User: The target is an MbtH-like domain-containing protein: MTIENSSESQRYKVVCNHEEQYSIWPADRENALGWNDAGLSGTKQECLDYIEENWTDMRPLSLRQQMDGKQGS

The starting design is an 81-residue minibinder: MKKPIRIKEITITKVDGITTITFYLDGNVIAEITTSKDVIDAHGMTEEDENGDVWLAASYIYEDENGNLNPPVVYEKIKKQ

Structure prediction before any mutation:
């Protein structure tokens, strides 16, 4: 039993939902309902970097459409 | 739309079955989330809207009693002063 855990870090992947929100997820676990793979797996840091690069509008899609839809008449 | 900034300092503390996830910016607490769930990990980002207000998008992973993982996502305006 090791307190330092295994020599292998928990591998993660990036998942994305219908609201275009992103999260990290353990790479060896099934996705929650409504979440899909976003196309990256790796270390936690790699996944967080991916999210930082790709999640450029954090507003949930439904809120974003509500806010932007006012301009569309 | 401005590019969100990842929060680099997050602590997860569990006391008496209550988990507190604390988000820091420049050494200051900007948000706290409490839950009775066993949190495995968390992440968060902030963005500034067109009015200058700052918003937090945070997610944490917990394992329910059936062994299923869930990533609730929080999107809310954080304190500013």
């Amino acid at each position: 039993m090791t307190i330092e855990n295994s020599s292998e870090s928990q591998r993660y992947k990036v998942v994305c939902n219908h609201e275009e929100q992103y999260s990290i997820w353990p790479a060896d676990r099934e996705n929650a309902l409504g979440w899909n793979d976003a196309g990256l797996s790796g270390t936690k840091q790699e996944c967080l970097d991916y999210i930082e690069e790709n999640w450029t509008d954090m507003r949930p899609l439904s809120l974003r459409q509500q806010m932007d839809g006012k301009q569309g008449s | 739309m401005k590019k969100p900034i990842r929060i680099k300092e997050i602590t997860i503390t569990k006391v008496d079955g209550i988990t507190t996830i604390t988000f820091y910016l420049d050494g200051n607490v900007i948000a706290e989330i409490t839950t009775s769930k066993d949190v495995i990990d968390a992440h968060g980002m902030t963005e500034e809207d067109e009015n200058g207000d700052v918003w937090l998008a945070a997610s944490y992973i917990y394992e329910d009693e059936n062994g299923n993982l869930n990533p609730p996502v929080v999107y809310e305006k954080i304190k500013k002063q």

Where do they meet?

Advisor: The binder's strands and loops cover the target's Q21 to P26 strand, a helix bearing K44, L48 and E52, and loops carrying R29, W35 and W55 to P60. All structures and binding effects here are computed, and none has been tested by experiment.

User: Binder strand residue E47 touches target M58 and hydrogen-bonds to its backbone, close to target D57. Binder Y75, on another strand, lies against target M58, R59, P60 and L63. Evaluate E47K+Y75R: better, worse or equivalent?

Advisor: Predicted to be worse, so the start remains the running best. The candidate has no reliable modelled placement, and neither mutation can be blamed individually.

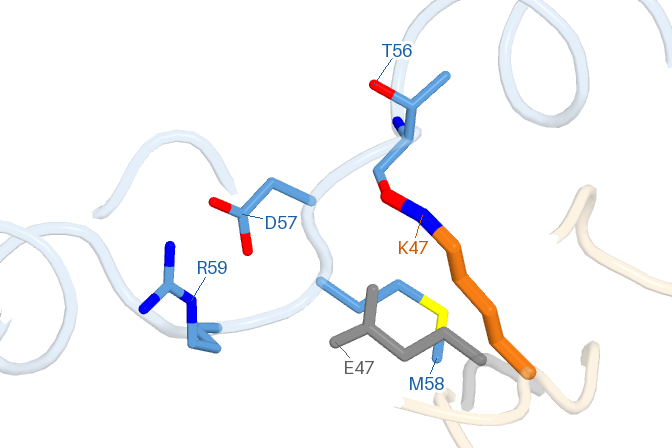
E47K near target T56, D57, M58 and R59, with the old side chain gray, the new one orange and target residues blue. Each close-up shows one of several predicted models, with close polar atoms joined by dashes; only those that persist from model to model count as bonds in the text.

User: In the binder's loops, R6 touches target L48 and forms salt bridges with D49 and E52, while P71 touches target W25, A32 and W35. True or false: R6M+P71T changes binding very little.

Advisor: False; predicted binding improves, making this the running best. M6 rests against target L48, I51 and E52, with a backbone hydrogen bond to E52. T71 retains both tryptophan contacts and hydrogen-bonds to target S23. Either the nonpolar packing or the new hydroxyl could be responsible.

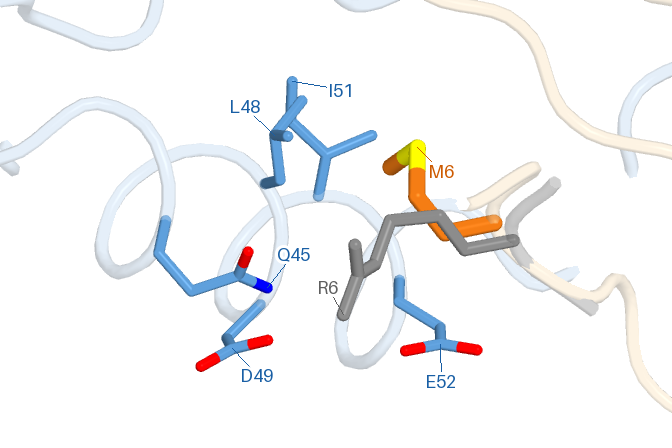
R6M beside target L48, D49, I51 and E52.

User: I only have budget for improvements. Does Y75W, replacing the tyrosine against target M58, R59, P60 and L63, qualify?

Advisor: It doesn't; predicted binding goes down. Tryptophan keeps only target M58, suggesting that the larger ring fits this loop poorly.

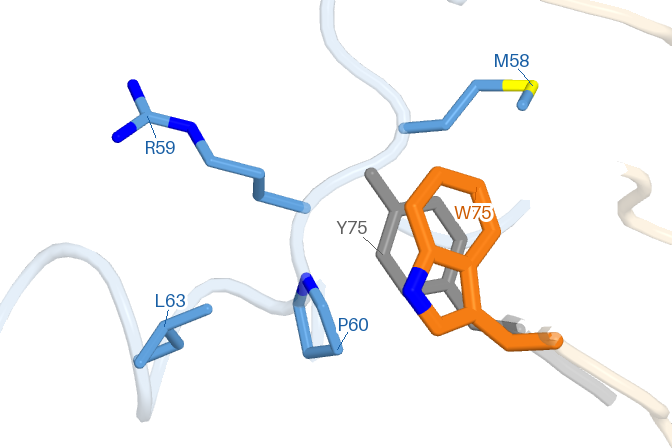
Y75W with target M58, R59, P60 and L63.

User: Binder strand residue H43 touches target S23, I24 and L48. If H43Y were the only difference from the running best, would binding remain the same?

Advisor: No, it would be expected to decrease. Tyrosine keeps those neighbours, reaches target I51 and hydrogen-bonds to the backbone of Y22 and S23, so the contacts don't explain the loss.

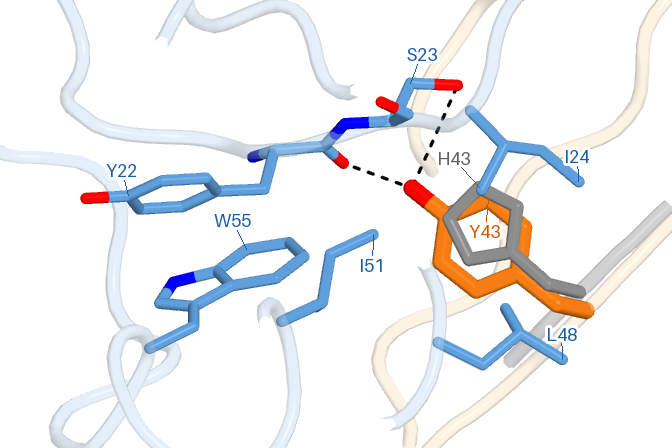
H43Y among target Y22, S23, I24, L48 and I51.

User: On the same strand, binder D41 hydrogen-bonds to target Y12 and forms a salt bridge with K44. Could you check whether D41Q gives the target a stronger partner?

Advisor: No, a far weaker one in the prediction. Glutamine still bonds to target Y12 and touches I24, but loses K44, probably because a neutral amide cannot replace the charge pair. Binder E47 also loses its bond to target M58.

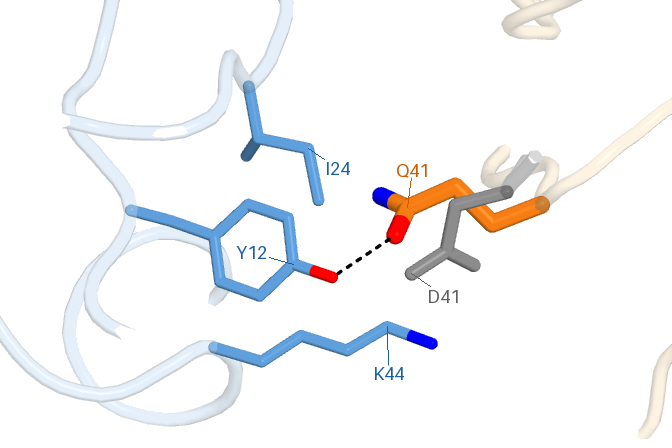
D41Q beside target Y12, I24 and K44.

User: Binder strand residue M45 touches target E52, and E47 bonds to the backbone of target M58. True or false: M45F+E47Q binds less tightly than the running best.

Advisor: False; predicted binding is roughly equal, and the pair is not kept. F45 contacts target L48, I51 and E52, and Q47 bonds to the backbone of target T56 and M58, while binder M6 loses target I51. Gains and losses may cancel.

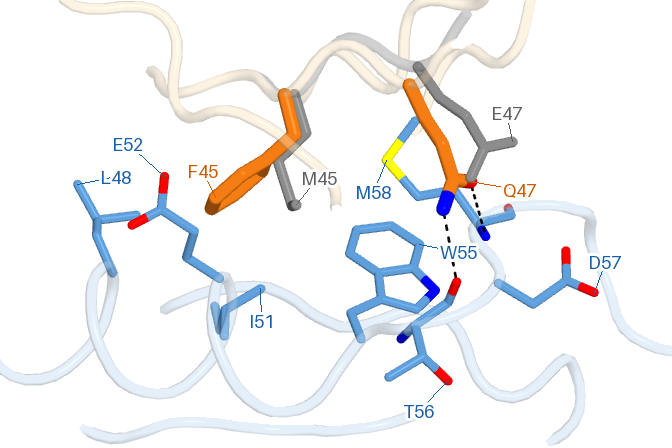
M45F+E47Q with target L48, I51, E52, T56, D57 and M58.

User: Binder strand residue A42 only grazes target K44. Is A42G better, worse or equivalent?

Advisor: Equivalent, as modelled, so alanine stays. Glycine just brushes target I24 and K44, and binder H43 loses target I24. The methyl group seems to contribute little.

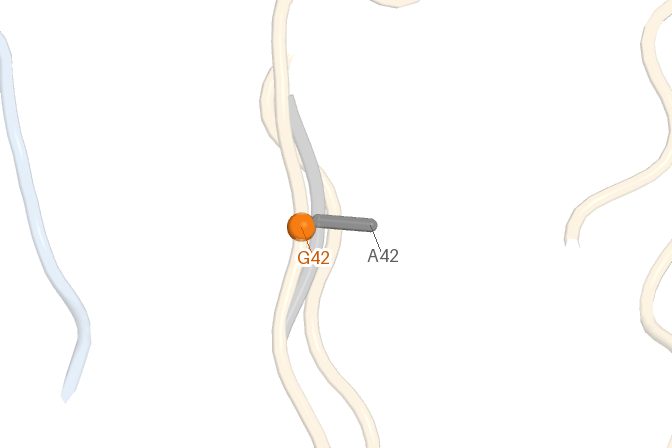
A42G, with no target residue close enough to draw.

User: Binder D41 engages target Y12 and K44, while T71 engages target S23, W25 and W35. True or false: D41W+T71S makes little difference.

Advisor: False; predicted binding deteriorates. W41 lies against target I24, K44 and L48 without the salt bridge or hydrogen bond. S71 keeps target S23 and W25 but loses W35. Either loss might matter.

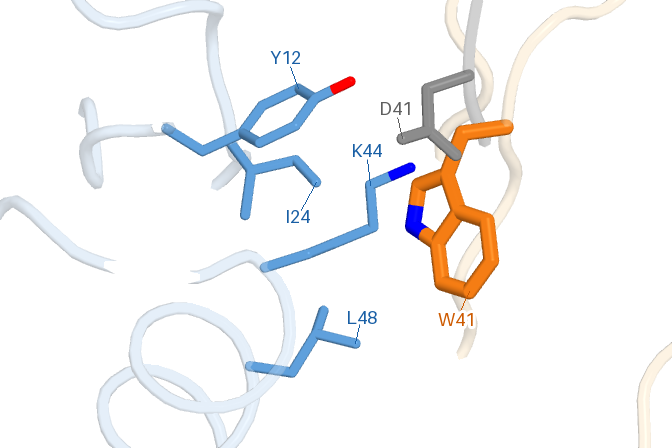
D41W near target Y12, I24, K44 and L48.

User: M45Y replaces the binder methionine next to target E52. Does it earn a place in my budget?

Advisor: It doesn't; computed binding falls sharply. No dependable bound arrangement emerges, so contacts cannot explain why. Since phenylalanine is tolerated alongside E47Q, the ring alone may not be the problem.

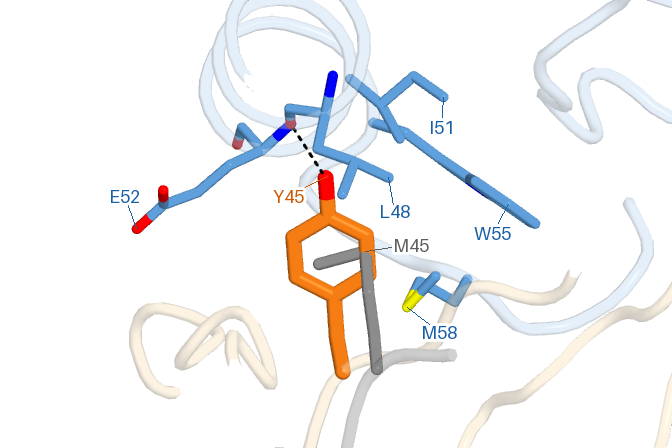
M45Y with target L48, I51, E52, W55 and M58.

User: Binder E47 bonds to target M58 near the like-charged D57. With E47Y as the only change, would binding remain the same?

Advisor: Yes, it is predicted to stay about the same, and E47 is retained. Tyrosine touches target M58 without the backbone bond, and binder A57 loses target W55 and M58. Relief of charge repulsion may offset those losses.

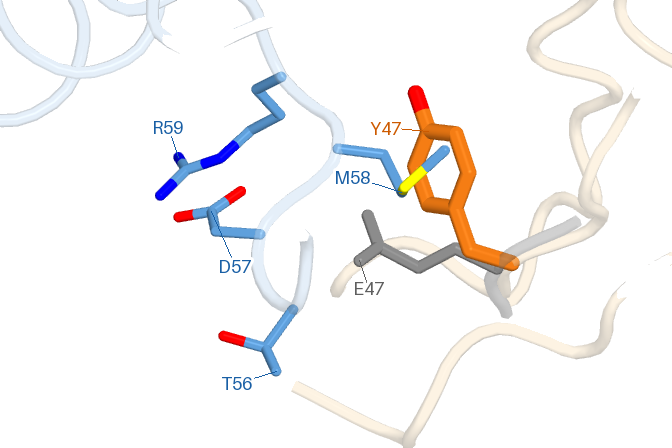
E47Y beside target T56, D57, M58 and R59.

User: Binder M6 rests on target L48, I51 and E52, and binder strand residue A57 on target W55 and M58. Could you check whether M6K+A57Y makes a stronger partner?

Advisor: No, a much weaker one is predicted, with no trustworthy placement. A charge at a largely nonpolar patch or crowding by tyrosine could be the cause, but this candidate cannot separate them.

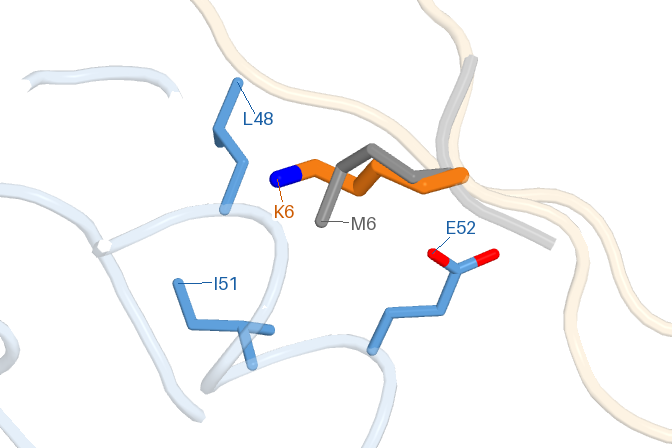
M6K, with the variant laid onto the earlier design's pose, near target L48, I51 and E52.

User: True or false: D41W alone, replacing the aspartate that engages target Y12 and K44, binds less tightly than the running best.

Advisor: True, and by a large predicted margin. Its position on the target is uncertain, but together with D41Q it suggests that the negative charge matters. Why the version with T71S suffers less is unclear.

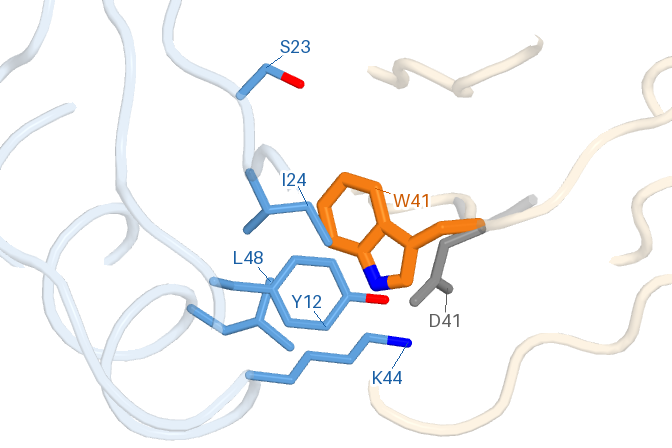
D41W, with the variant laid onto the earlier design's pose, near target Y12, I24, K44 and L48.

User: Binder strand residue S59 hydrogen-bonds to target S23. Evaluate S59F: better, worse or equivalent?

Advisor: Far better in the prediction, and it joins the running best. Phenylalanine nestles against target S23, L48, I51 and W55, probably filling a hydrophobic hollow that serine leaves open. That apparently outweighs losing serine's hydrogen bond, along with binder D41's bond to target Y12 and its packing against K44.

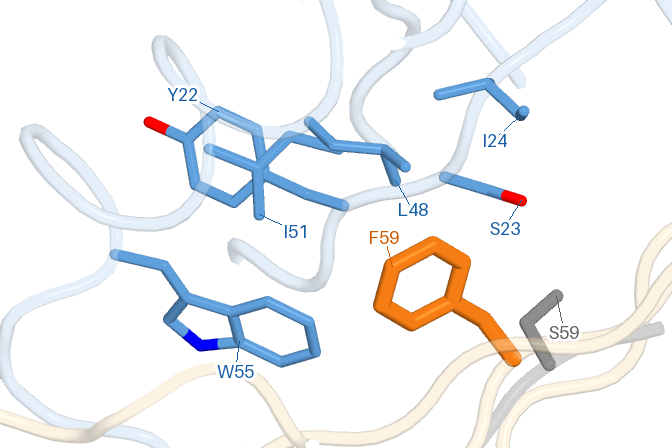
S59F among target S23, L48, I51 and W55.

User: Binder E47 still bonds to target M58 beside D57. True or false: compared with the new running best, E47Q changes binding very little.

Advisor: False; predicted binding improves, and Q47 is carried forward. It bonds to the backbone of target T56 and M58, while binder K3 gains a salt bridge with target E53. Glutamine likely helps by removing repulsion while preserving the hydrogen bonding that tyrosine gives up. Its earlier flat result may reflect M45F or the absence of F59.

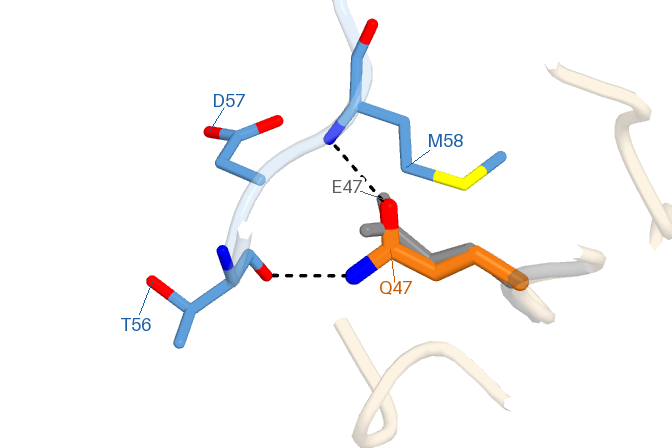
E47Q with target T56, D57 and M58.

User: Binder T71 hydrogen-bonds to target S23 and touches W25 and W35. Does the reversion T71P qualify for my budget?

Advisor: It doesn't; predicted binding drops steeply. Proline makes no lasting target contact, and binder L69 loses target P26. This isolates threonine's value in the current design, plausibly from a hydroxyl for bonding and a methyl for packing.

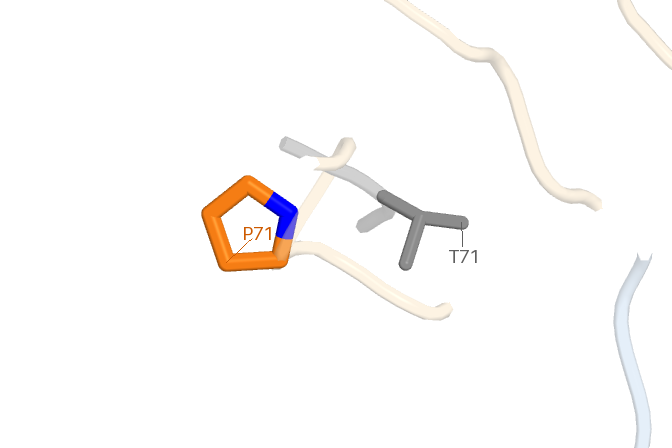
T71P, with the old binder laid onto the new pose and no target residue close enough to draw.

User: Binder strand residue L69 lies against target W25, P26 and R29. Would L69E alone leave binding unchanged?

Advisor: No, modelled binding decreases. Glutamate keeps target W25 and forms a salt bridge with R29, but loses packing against P26 and R29. The charge pair seems a poor exchange for leucine's nonpolar coverage.

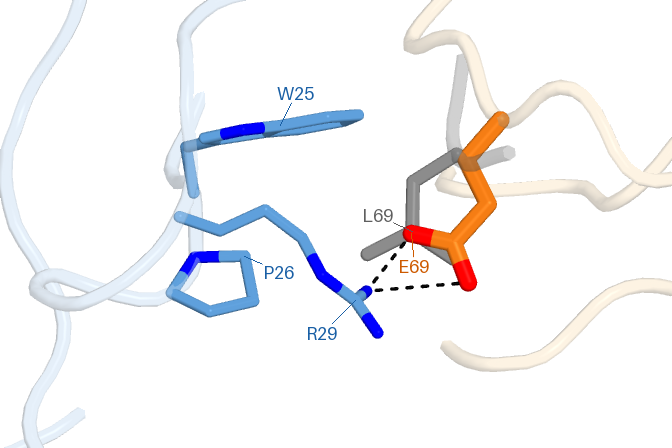
L69E beside target W25, P26 and R29.

User: Binder Y75 now covers target M58, R59 and P60. Does Y75Q give the target a stronger partner?

Advisor: No, a far weaker one, as computed. Glutamine hydrogen-bonds to target Q21 and the M58 backbone, but packs only against P60. Those bonds apparently cannot replace the ring's broad contact.

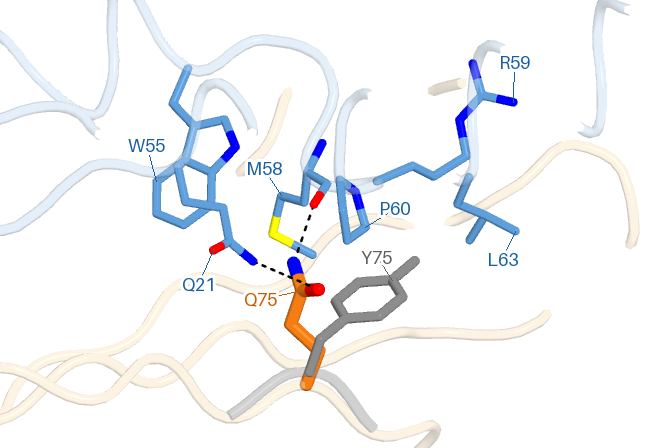
Y75Q near target Q21, M58, R59 and P60.

User: The binder's own W55, on a strand, has only marginal contact with target M58. True or false: W55K binds less tightly.

Advisor: True, according to the prediction. Lysine likewise only skims target M58, so the contacts offer no explanation. Tryptophan might support the binder's own structure.

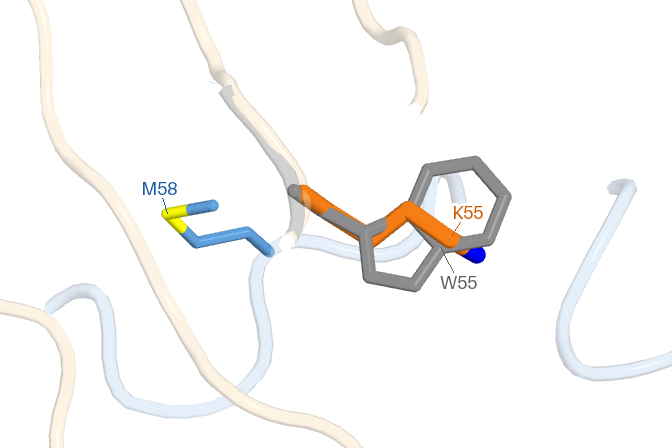
Binder mutation W55K beside target M58.

User: Binder M45 now only brushes target I51, E52, W55 and M58. Is M45S better, worse or equivalent?

Advisor: Predicted to be far worse. Serine keeps just a faint contact with target M58. Elsewhere, binder F59 trades target L48 for W35, and binder M6 loses its backbone bond to target E52. Methionine may hold neighbouring interface residues in place.

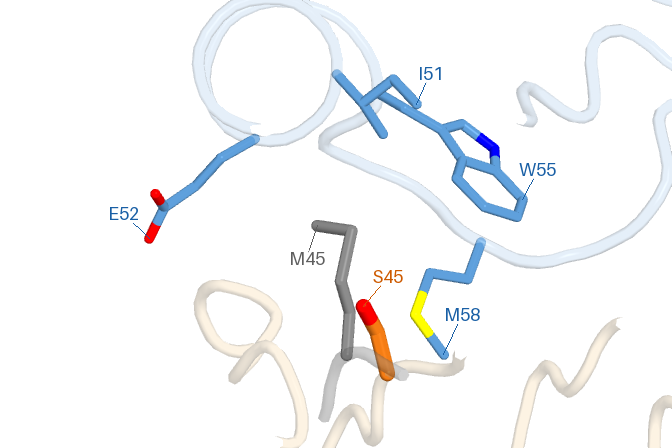
M45S with target I51, E52, W55 and M58.

User: Which design is best overall?

Advisor: The one carrying R6M+E47Q+S59F+P71T, which has a confidently modelled interface and is predicted to bind far better than the start: MKKPIMIKEITITKVDGITTITFYLDGNVIAEITTSKDVIDAHGMTQEDENGDVWLAAFYIYEDENGNLNTPVVYEKIKKQ

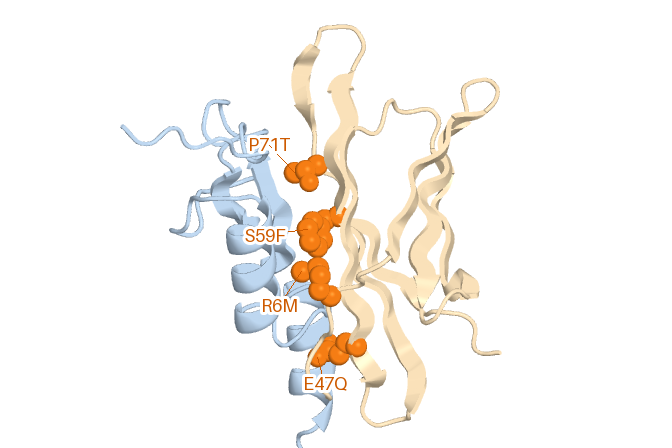
The whole final complex, with the target pale blue, the binder pale orange and side chains that differ from the start as orange spheres.

User: What does this target want from a binder?

Advisor: The predictions favor hydrophobic coverage of target L48, I51 and W55, led by phenylalanine at binder position 59, with methionine at 45 as likely support. Binder M6 adjoins that patch, though its benefit is never isolated. They also favor leucine at 69 against target W25 and P26, and tyrosine at 75 along target M58 to P60.

The preferred polar residues on the binder are aspartate at 41 facing target K44, threonine at 71 bonding to target S23, and neutral glutamine at 47 bonding to the target backbone beside D57.

The predictions argue against removing the charge at binder position 41, putting tyrosine at 43 or 45, shrinking 45 to serine, placing lysine at 55 or enlarging 75 to tryptophan. They also disfavor giving up packing at 69 or 75 for a new salt bridge or hydrogen bonds.